A phenylalanine in a loop of the target, an Fe2OG dioxygenase domain-containing protein from Marinobacter sp., meets both helices of the 63-residue minibinder studied here. All structures and outcomes are computed predictions, not laboratory measurements.

Target sequence: METDLTKYVANYENFLDQDYCKETIKNLKETEWTTHQFYQAGTGDYVSYDNELSVTWSNIKQRKEIQDKLHSALTRYLNELPNVAGAGVHQWFNGWAGYSELRFNKYDESTLMKLHCDHIHSMFDGIRKGIPVLSILGCLNDDYEGGELIMWEDQEIELKSGSLLIFPSNFLYPHEVKPVTKGSRYSYVSWAW

Starting binder: SEELLSKMMQLAFEMSRLAFKAQNDKENYKELEKIMKEVIKVKNEEELEKVYKKFEKLRKKVN

Predicted starting complex, target first:
């Protein structure tokens, strides 16, 4: 008997319309981006390794607007989850307290995100209260090449501009972003706690 | 079945909470990771119960 983990993955197309996504990217291009770096003690230098994505928490107007829309998306997610007889709401998920601050991501050519599970990463950075329960990933464009989101090593998740992806933040949902080979991939992420 | 999937998800989050608690305990964290790999392979409720019993023994040892 096979267990279908895809039943807890939601991919909501048209969460943001195309003009909104284009305007968001326009505003993001005018912000400052930070590459992930390791602080090198002893020298005081920051060290960047190859293939790191860029991130920003820039307070463009769309950041708060998108954050405000997440509640309705998570409510839809809860309403659409398969019910378990006799349990009412799902046994593994009985609500959330809030969201991580929305972060924008930019994958330029040759950048990627290696295979990982979100809960393990969040647990070890020491910043979050408790563990996250849902991973929330939004797509702002799809006019790049490469940059495929792969779940479970071989399952490509199709991400169209304006789509919102929601899935459980645990070790049953390993995923990666393949290298971007042309253009730039813009997205945003948050986690429900 | 949907019931099995829901139980697996509940166990996965219980294991995530224990992993957070045991993050500085290398030996028990490594044991927890082995059990997590067993959850991924579970195909029925009998297999899930065996994995859950292993997890419970570890949880009592950590707590």
């Amino acid at each position: 008997m096979e267990t279908d983990l895809t039943k807890y993955v939601a991919n909501y197309e048209n969460f943001l319309d195309q003009d909104y996504c284009k305007e968001t990217i326009k505003n993001l291009k005018e912000t400052e981006w930070t590459t992930h770096q390791f602080y090198q003690a002893g020298t005081g230098d920051y060290v960047s390794y190859d293939n790191e994505l860029s991130v920003t928490w820039s307070n463009i107007k769309q950041r708060k607007e998108i954050q405000d829309k997440l509640h309705s998306a998570l409510t839809r997610y809860l309403n659409e989850l398969p019910n378990v007889a006799g349990a009412g709401v799902h046994q593994w998920f009985n609500g959330w307290a809030g969201y991580s601050e929305l972060r924008f991501n930019k994958y330029d050519e040759s950048t990627l995100m290696k295979l990982h599970c979100d809960h393990i990463h969040s647990m070890f950075d020491g910043i979050r209260k408790g563990i996250p329960v849902l991973s929330i990933l939004g797509c702002l464009n799809d006019d790049y090449e490469g940059g495929e989101l792969i779940m479970w090593e071989d399952q490509e998740i199709e991400l169209k501009s304006g789509s919102l992806l929601i899935f459980p933040s645990n070790f049953l949902y390993p995923h990666e972003v393949k290298p971007v080979t042309k253009g730039s991939r813009y997205s945003y992420v948050s986690w429900a706690w | 079945s949907e019931e099995l999937l829901s139980k697996m998800m509940q166990l996965a989050f219980e294991m995530s909470r224990l992993a957070f608690k045991a993050q500085n305990d290398k030996e028990n964290y490594k044991e927890l990771e082995k059990i997590m790999k067993e959850v991924i392979k579970v195909k029925n409720e009998e297999e899930l119960e065996k994995v859950y019993k292993k997890f419970e023994k570890l949880r009592k040892k950590v707590n």

That phenylalanine is the target's Phe171. The binder's first helix also lies against the target's Tyr8, Trp92, His119 and Ile131. Each variant is built from and compared with the running best, initially the starting design.

What happens when E3F, Q10R and F13W are made together in the first helix? The result is a large predicted loss. Binder positions 3 and 10 only graze the target, before and after. Trp13 hydrogen-bonds to the backbone of the target's Trp92 but loses phenylalanine's contacts with Pro168, Ser169 and Asn170. This variant alone cannot separate the three effects.

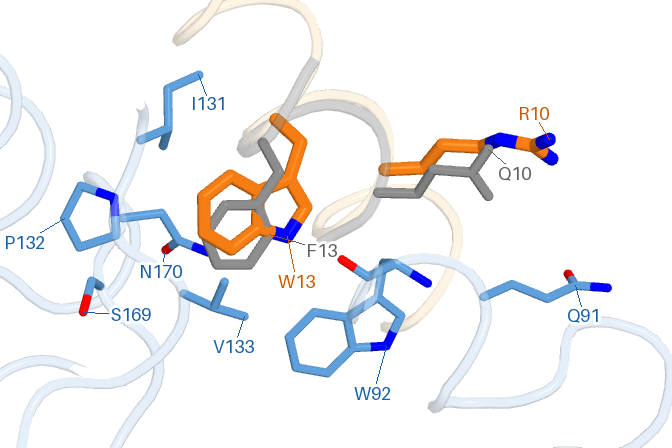
F13W and Q10R near the target's Gln91, Trp92 and Val133, with old side chains gray, new ones orange and target residues blue. Here and below, any dashes link polar atoms that lie close in one sampled model; some don't hold up in repeat predictions, and the text doesn't count them.

How does L4F, early in the first helix, fare? It is predicted to be neutral. Leucine and phenylalanine both merely brush the target's Thr3, so the ring apparently finds little to cover. The salt bridge from the binder's Glu2 to the target's Lys7 disappears without evident cost.

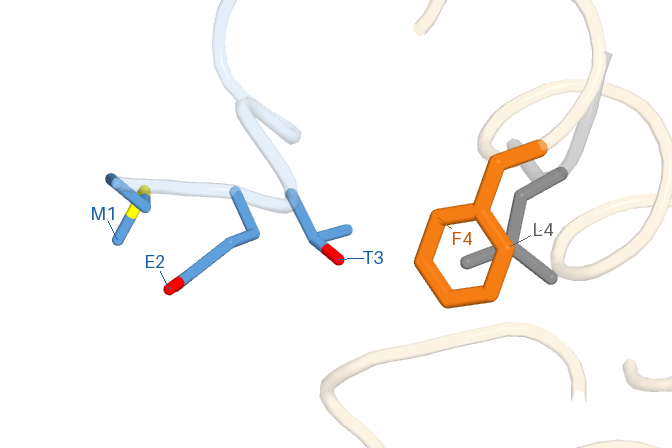
L4F near the target's Met1, Glu2 and Thr3.

What about E2R and F20R in the first helix, with V39I in the second? Predicted binding is sharply reduced. Previously, Glu2 pairs with the target's Lys7, Phe20 skims Ile131 and Val39 rests against Phe171. The variant cannot be placed reliably on the target, so its contacts offer no explanation.

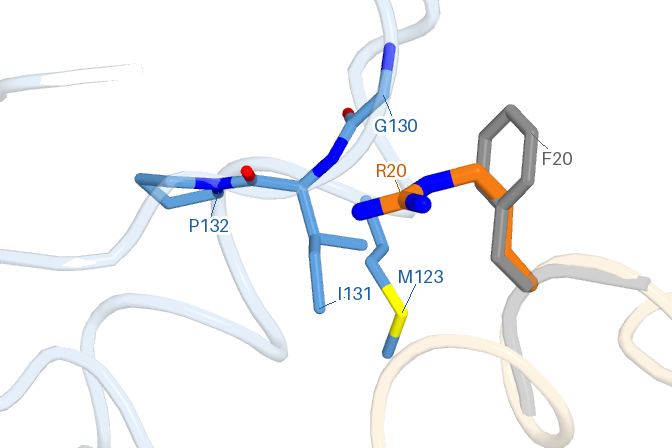
F20R near the target's Gly130 and Ile131, with the variant laid onto the earlier design's pose.

What do L4Q, S16R and Y29R do across the two helices? Together they are predicted to be strongly deleterious. Binder positions 4 and 29 lose their faint contacts. Arg16 trades serine's hydrogen bond to the target's His119 for bonds to the backbone of Pro132 and Ser169, while the binder's Arg17 leaves the target's Ile131. The long side chain may crowd this spot, although it is not tested alone here.

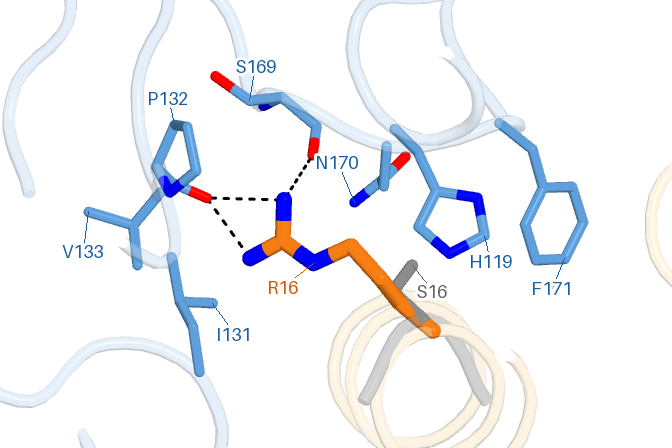
S16R among the target's His119, Ile131, Pro132 and Ser169.

What does F13W do by itself? It brings a large predicted loss. Phe13 nestles among the target's Trp92, Val133, Pro168, Ser169 and Asn170. Tryptophan again bonds to the Trp92 backbone and reaches Ile131, but gives up the stretch from Pro168 to Asn170. The pocket seems to fit the smaller ring, and this replacement could account for the first variant's loss.

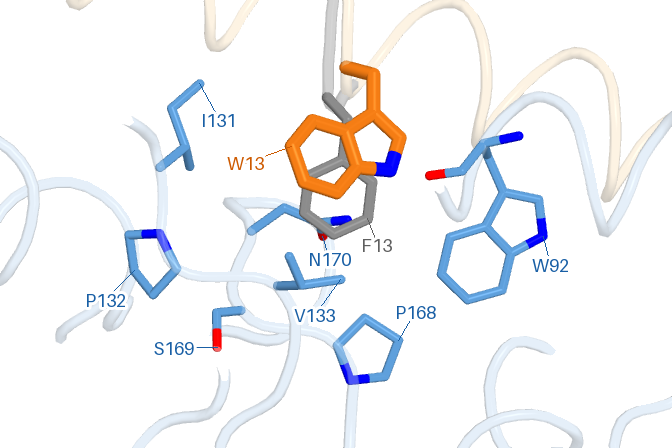
F13W among the target's Trp92, Ile131, Val133 and Pro168.

How does N24F, in the loop between the binder's helices, compare? It is predicted to be beneficial and becomes the running best. Asn24 has no lasting partner, whereas Phe24 lies across the target's Gly42, Thr43 and Gly44. Glycines leave backbone exposed, which plausibly suits a flat ring. The binder's Gln23 also gains a backbone-to-backbone hydrogen bond with the target's Gly42, and the binder's Tyr29 meets the target's Ala41.

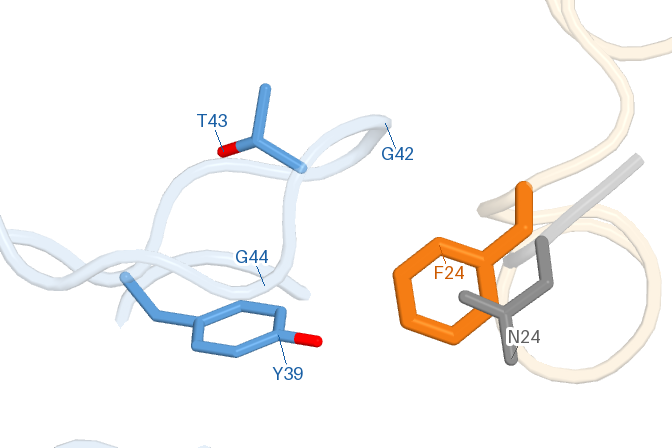
N24F beside the target's Gly42, Thr43 and Gly44.

Does S6N, in the first helix, make a difference? Predicted binding is unchanged. Serine lightly touches the target's Tyr8, Val84, Gln91 and Trp92. Asparagine settles against Val84, while the binder's Gln23 loses the target's Ile120. Either small polar residue seems acceptable.

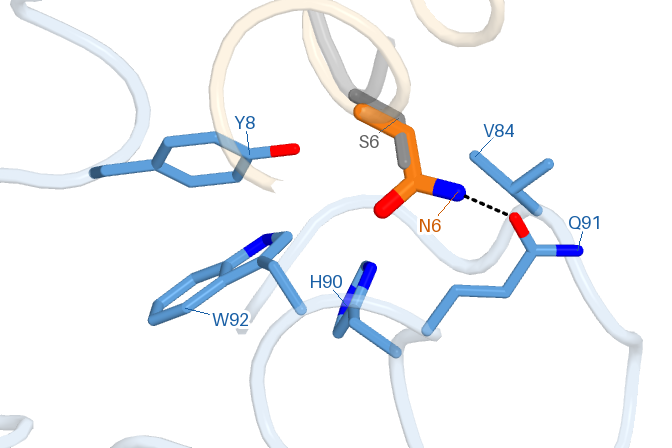
S6N near the target's Tyr8, Val84, Gln91 and Trp92.

What follows from E2D, S16E and F20Y, all in the first helix? They give a predicted gain, and all three join Phe24 in the running best. Asp2 restores a salt bridge to the target's Lys7. Glu16 keeps the hydrogen bond to the target's His119, adds one to the backbone of Phe171 and reaches Asn170, as suits a longer side chain that accepts hydrogen bonds. Tyr20 shifts from the target's Gly130 and Ile131 to Ile120, Lys129 and Gly130. No one replacement can be given the credit.

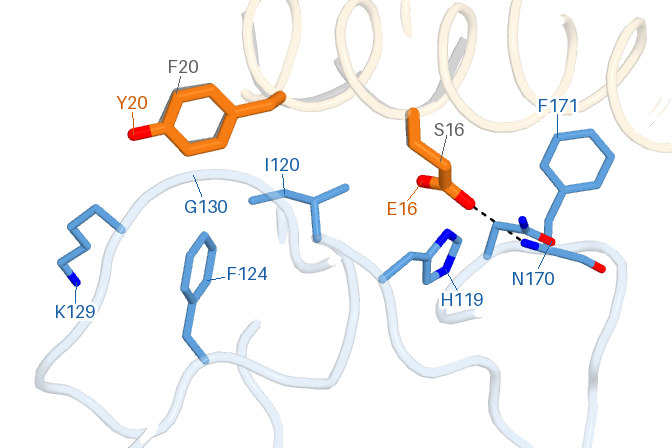
S16E and F20Y near the target's His119, Ile120, Lys129 and Phe171.

How do R17Q, F24I and V39I fare together? Predicted binding is reduced. Gln17 still meets the target's Ile131, and Ile39 still meets Phe171. Ile24, however, loses the target's Gly42 to Gly44 patch, and the binder's Gln23 loses its hydrogen bonds to the target's Tyr39 and Gly42. Release of the binder's loop is the likeliest cause, suggesting that hydrophobicity alone is insufficient at position 24.

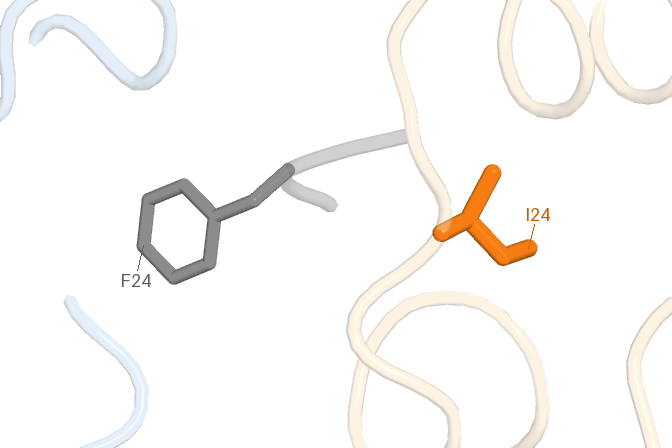
F24I, with the old binder laid onto the new pose and no target residue close enough to be drawn.

What is the effect of E3P, near the binder's amino terminus? It is predicted to be neutral. Glu3 only grazes the target's Val84, and proline has no persistent contact. Proline is often tolerated in a helix's first turn, which may be why it costs nothing apparent.

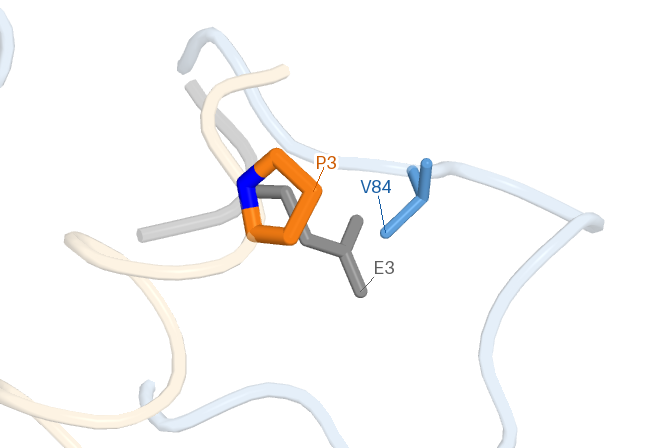
E3P near the target's Val84.

What happens with E16R, midway along the first helix? A large predicted loss follows. Arginine bonds to the backbone of the target's His119, Pro132 and Ser169, but abandons Asn170 and Phe171. As an isolated replacement, it suggests that this site prefers a hydrogen-bond acceptor to a long, positively charged donor, even one that finds new partners.

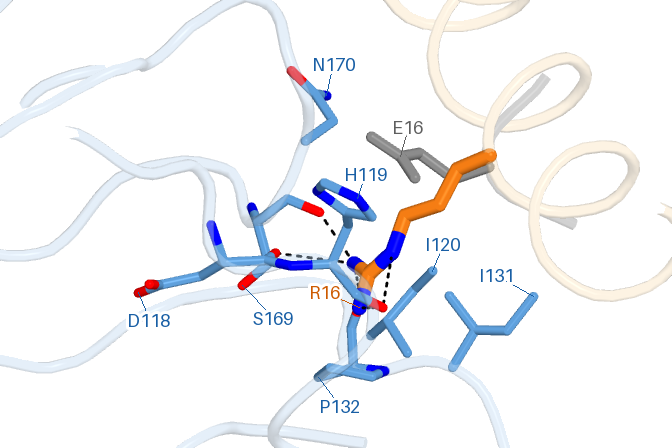
E16R among the target's His119, Pro132, Ser169 and Asn170.

What comes of F13M and R17F in the first helix, with Q23S in the loop? The combination is predicted to be strongly deleterious. Met13 retains the target's Val133 and reaches Ile131, but loses Trp92, Pro168 and Asn170. Phe17 touches Ile131 as arginine does. Ser23, shorter than glutamine, loses the hydrogen bonds to the target's Tyr39 and Gly42. Both the poorly filled pocket and the loosened loop may contribute.

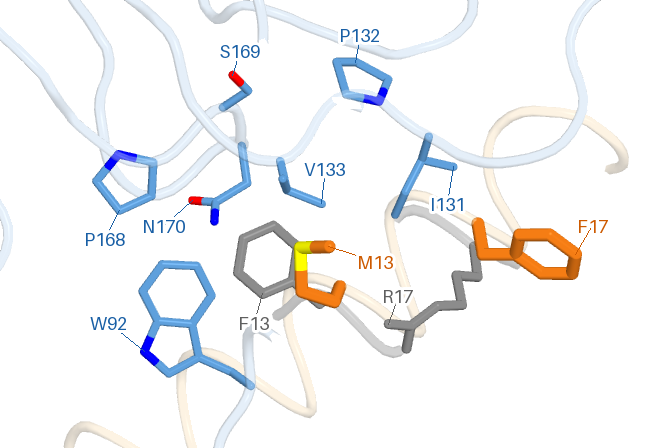
F13M and R17F near the target's Trp92, Ile131, Val133 and Pro168.

And F13K, A19K and Y20W, all in the first helix? Predicted binding is greatly reduced. Lys13 leaves the pocket and only skims the target's Gln91, as might be expected of a charge facing largely nonpolar walls. Binder position 19 stays marginal, and Trp20 loses tyrosine's contacts with the target's Ile120, Lys129 and Gly130. The separate costs are unknown.

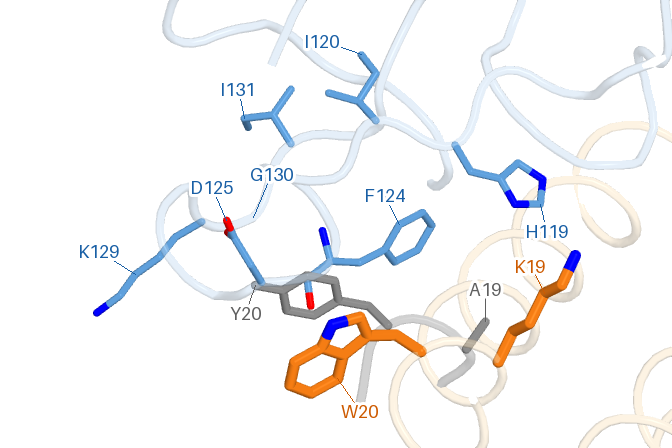
Y20W and A19K near the target's His119, Ile120, Lys129 and Gly130.

How does M9V, in the first helix, compare? There is no clear predicted gain or loss. The shorter valine keeps the target's Tyr8 and Trp92 but no longer reaches Pro168, Leu172 or Tyr173. Nonpolar contact with the first two may be enough.

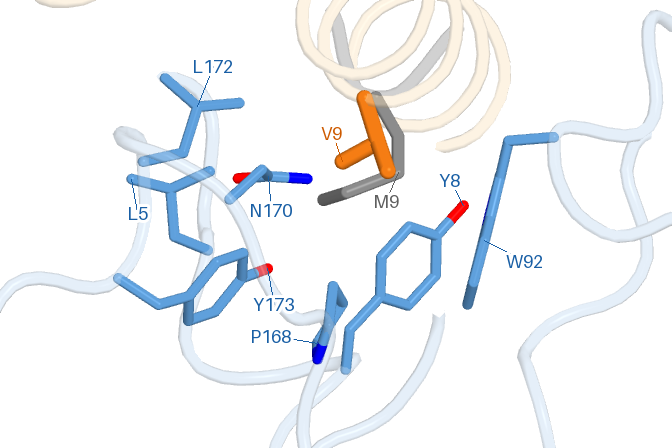
M9V among the target's Tyr8, Trp92, Pro168 and Leu172.

What if D2E, E16S and F24N restore three starting residues? The predicted loss is large. Glu2 still pairs with the target's Lys7, but Ser16 makes only glancing contacts, without glutamate's hydrogen bonds, and Asn24 just brushes the target's Gly42. Positions 16 and 24 probably account for most of the loss, which the retained Tyr20 does not prevent.

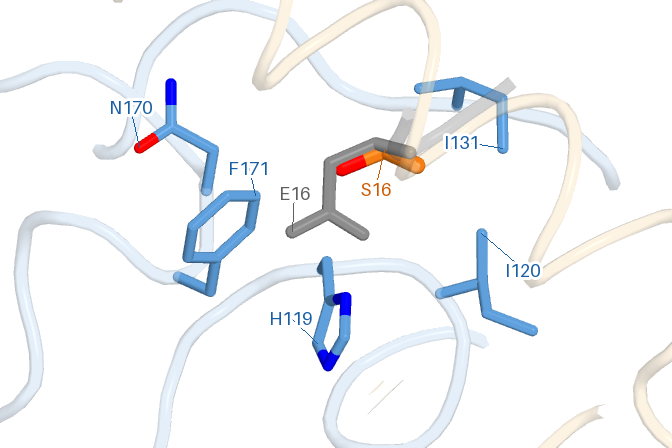
E16S near the target's His119, Asn170 and Phe171.

What does I40M do in the second helix? It leaves predicted binding unchanged. Methionine keeps isoleucine's contact with the target's Phe171 and adds Leu172. Either nonpolar side chain appears to cover the ring adequately.

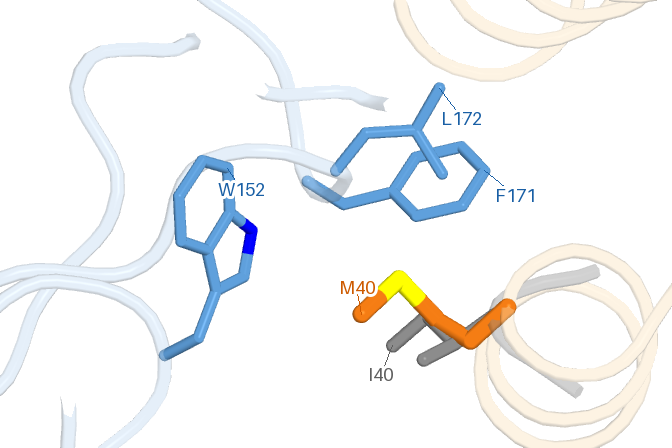
I40M beside the target's Phe171 and Leu172.

How do E16D, F24D and M36K fare as a set? They are predicted to be deleterious. The shorter Asp16 keeps the bond to the backbone of the target's Phe171, but loses the His119 hydrogen bond and the Ile131 contact. Asp24 only grazes the target's Gly42, to which the binder's Gln23 no longer bonds. Lys36, in the second helix, still lies against the target's Phe171. The contacts point to positions 16 and 24 without separating them.

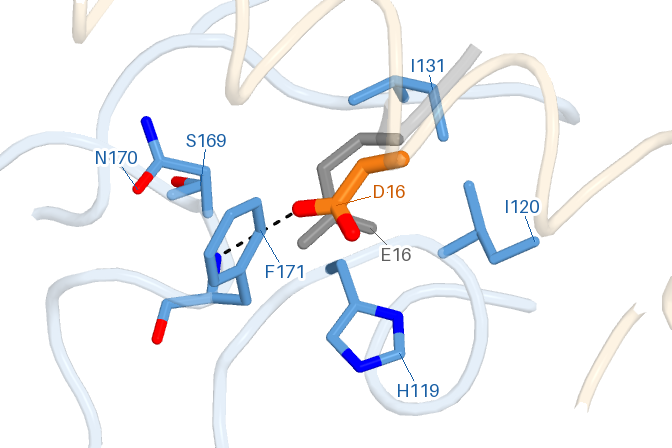
E16D near the target's His119, Ile131 and Phe171.

The best design overall carries E2D, S16E, F20Y and N24F. Its predicted binding is greatly improved over the start, and its interface is modelled with confidence.

Final binder: SDELLSKMMQLAFEMERLAYKAQFDKENYKELEKIMKEVIKVKNEEELEKVYKKFEKLRKKVN

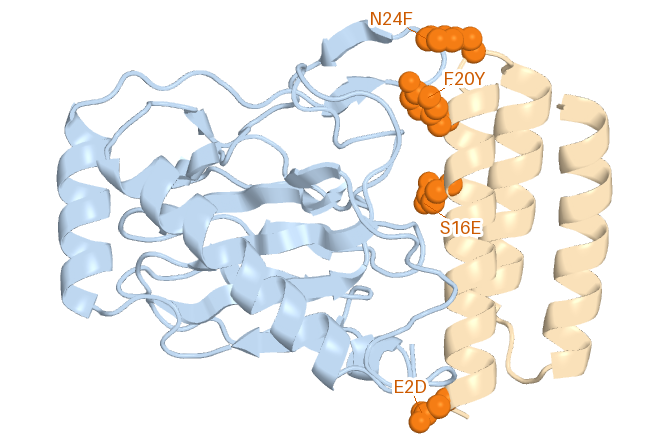
The final complex, with the target pale blue, the binder pale orange and side chains that differ from the start as orange spheres.

The predictions favor three binder side chains most clearly: phenylalanine at 13, in the pocket formed by the target's Trp92, Val133 and Pro168; glutamate at 16, linking the target's His119 and the Phe171 backbone; and phenylalanine at 24, across the target's Gly42 to Gly44. The binder's Tyr20 and Gln23 support these contacts, though neither is tested alone. Nonpolar residues at binder positions 12, 15, 36, 39 and 40 surround the target's Phe171, and an acid at position 2 can pair with the target's Lys7. Binder positions 3, 4, 6, 9 and 40 tolerate the single replacements tried.

The clearest things to avoid are tryptophan at 13 and arginine at 16, each a large predicted loss despite new hydrogen bonds. With less certainty, because they come in combinations, the predictions also disfavor methionine or lysine at 13, shortening the glutamate at 16, and giving up the ring at 24.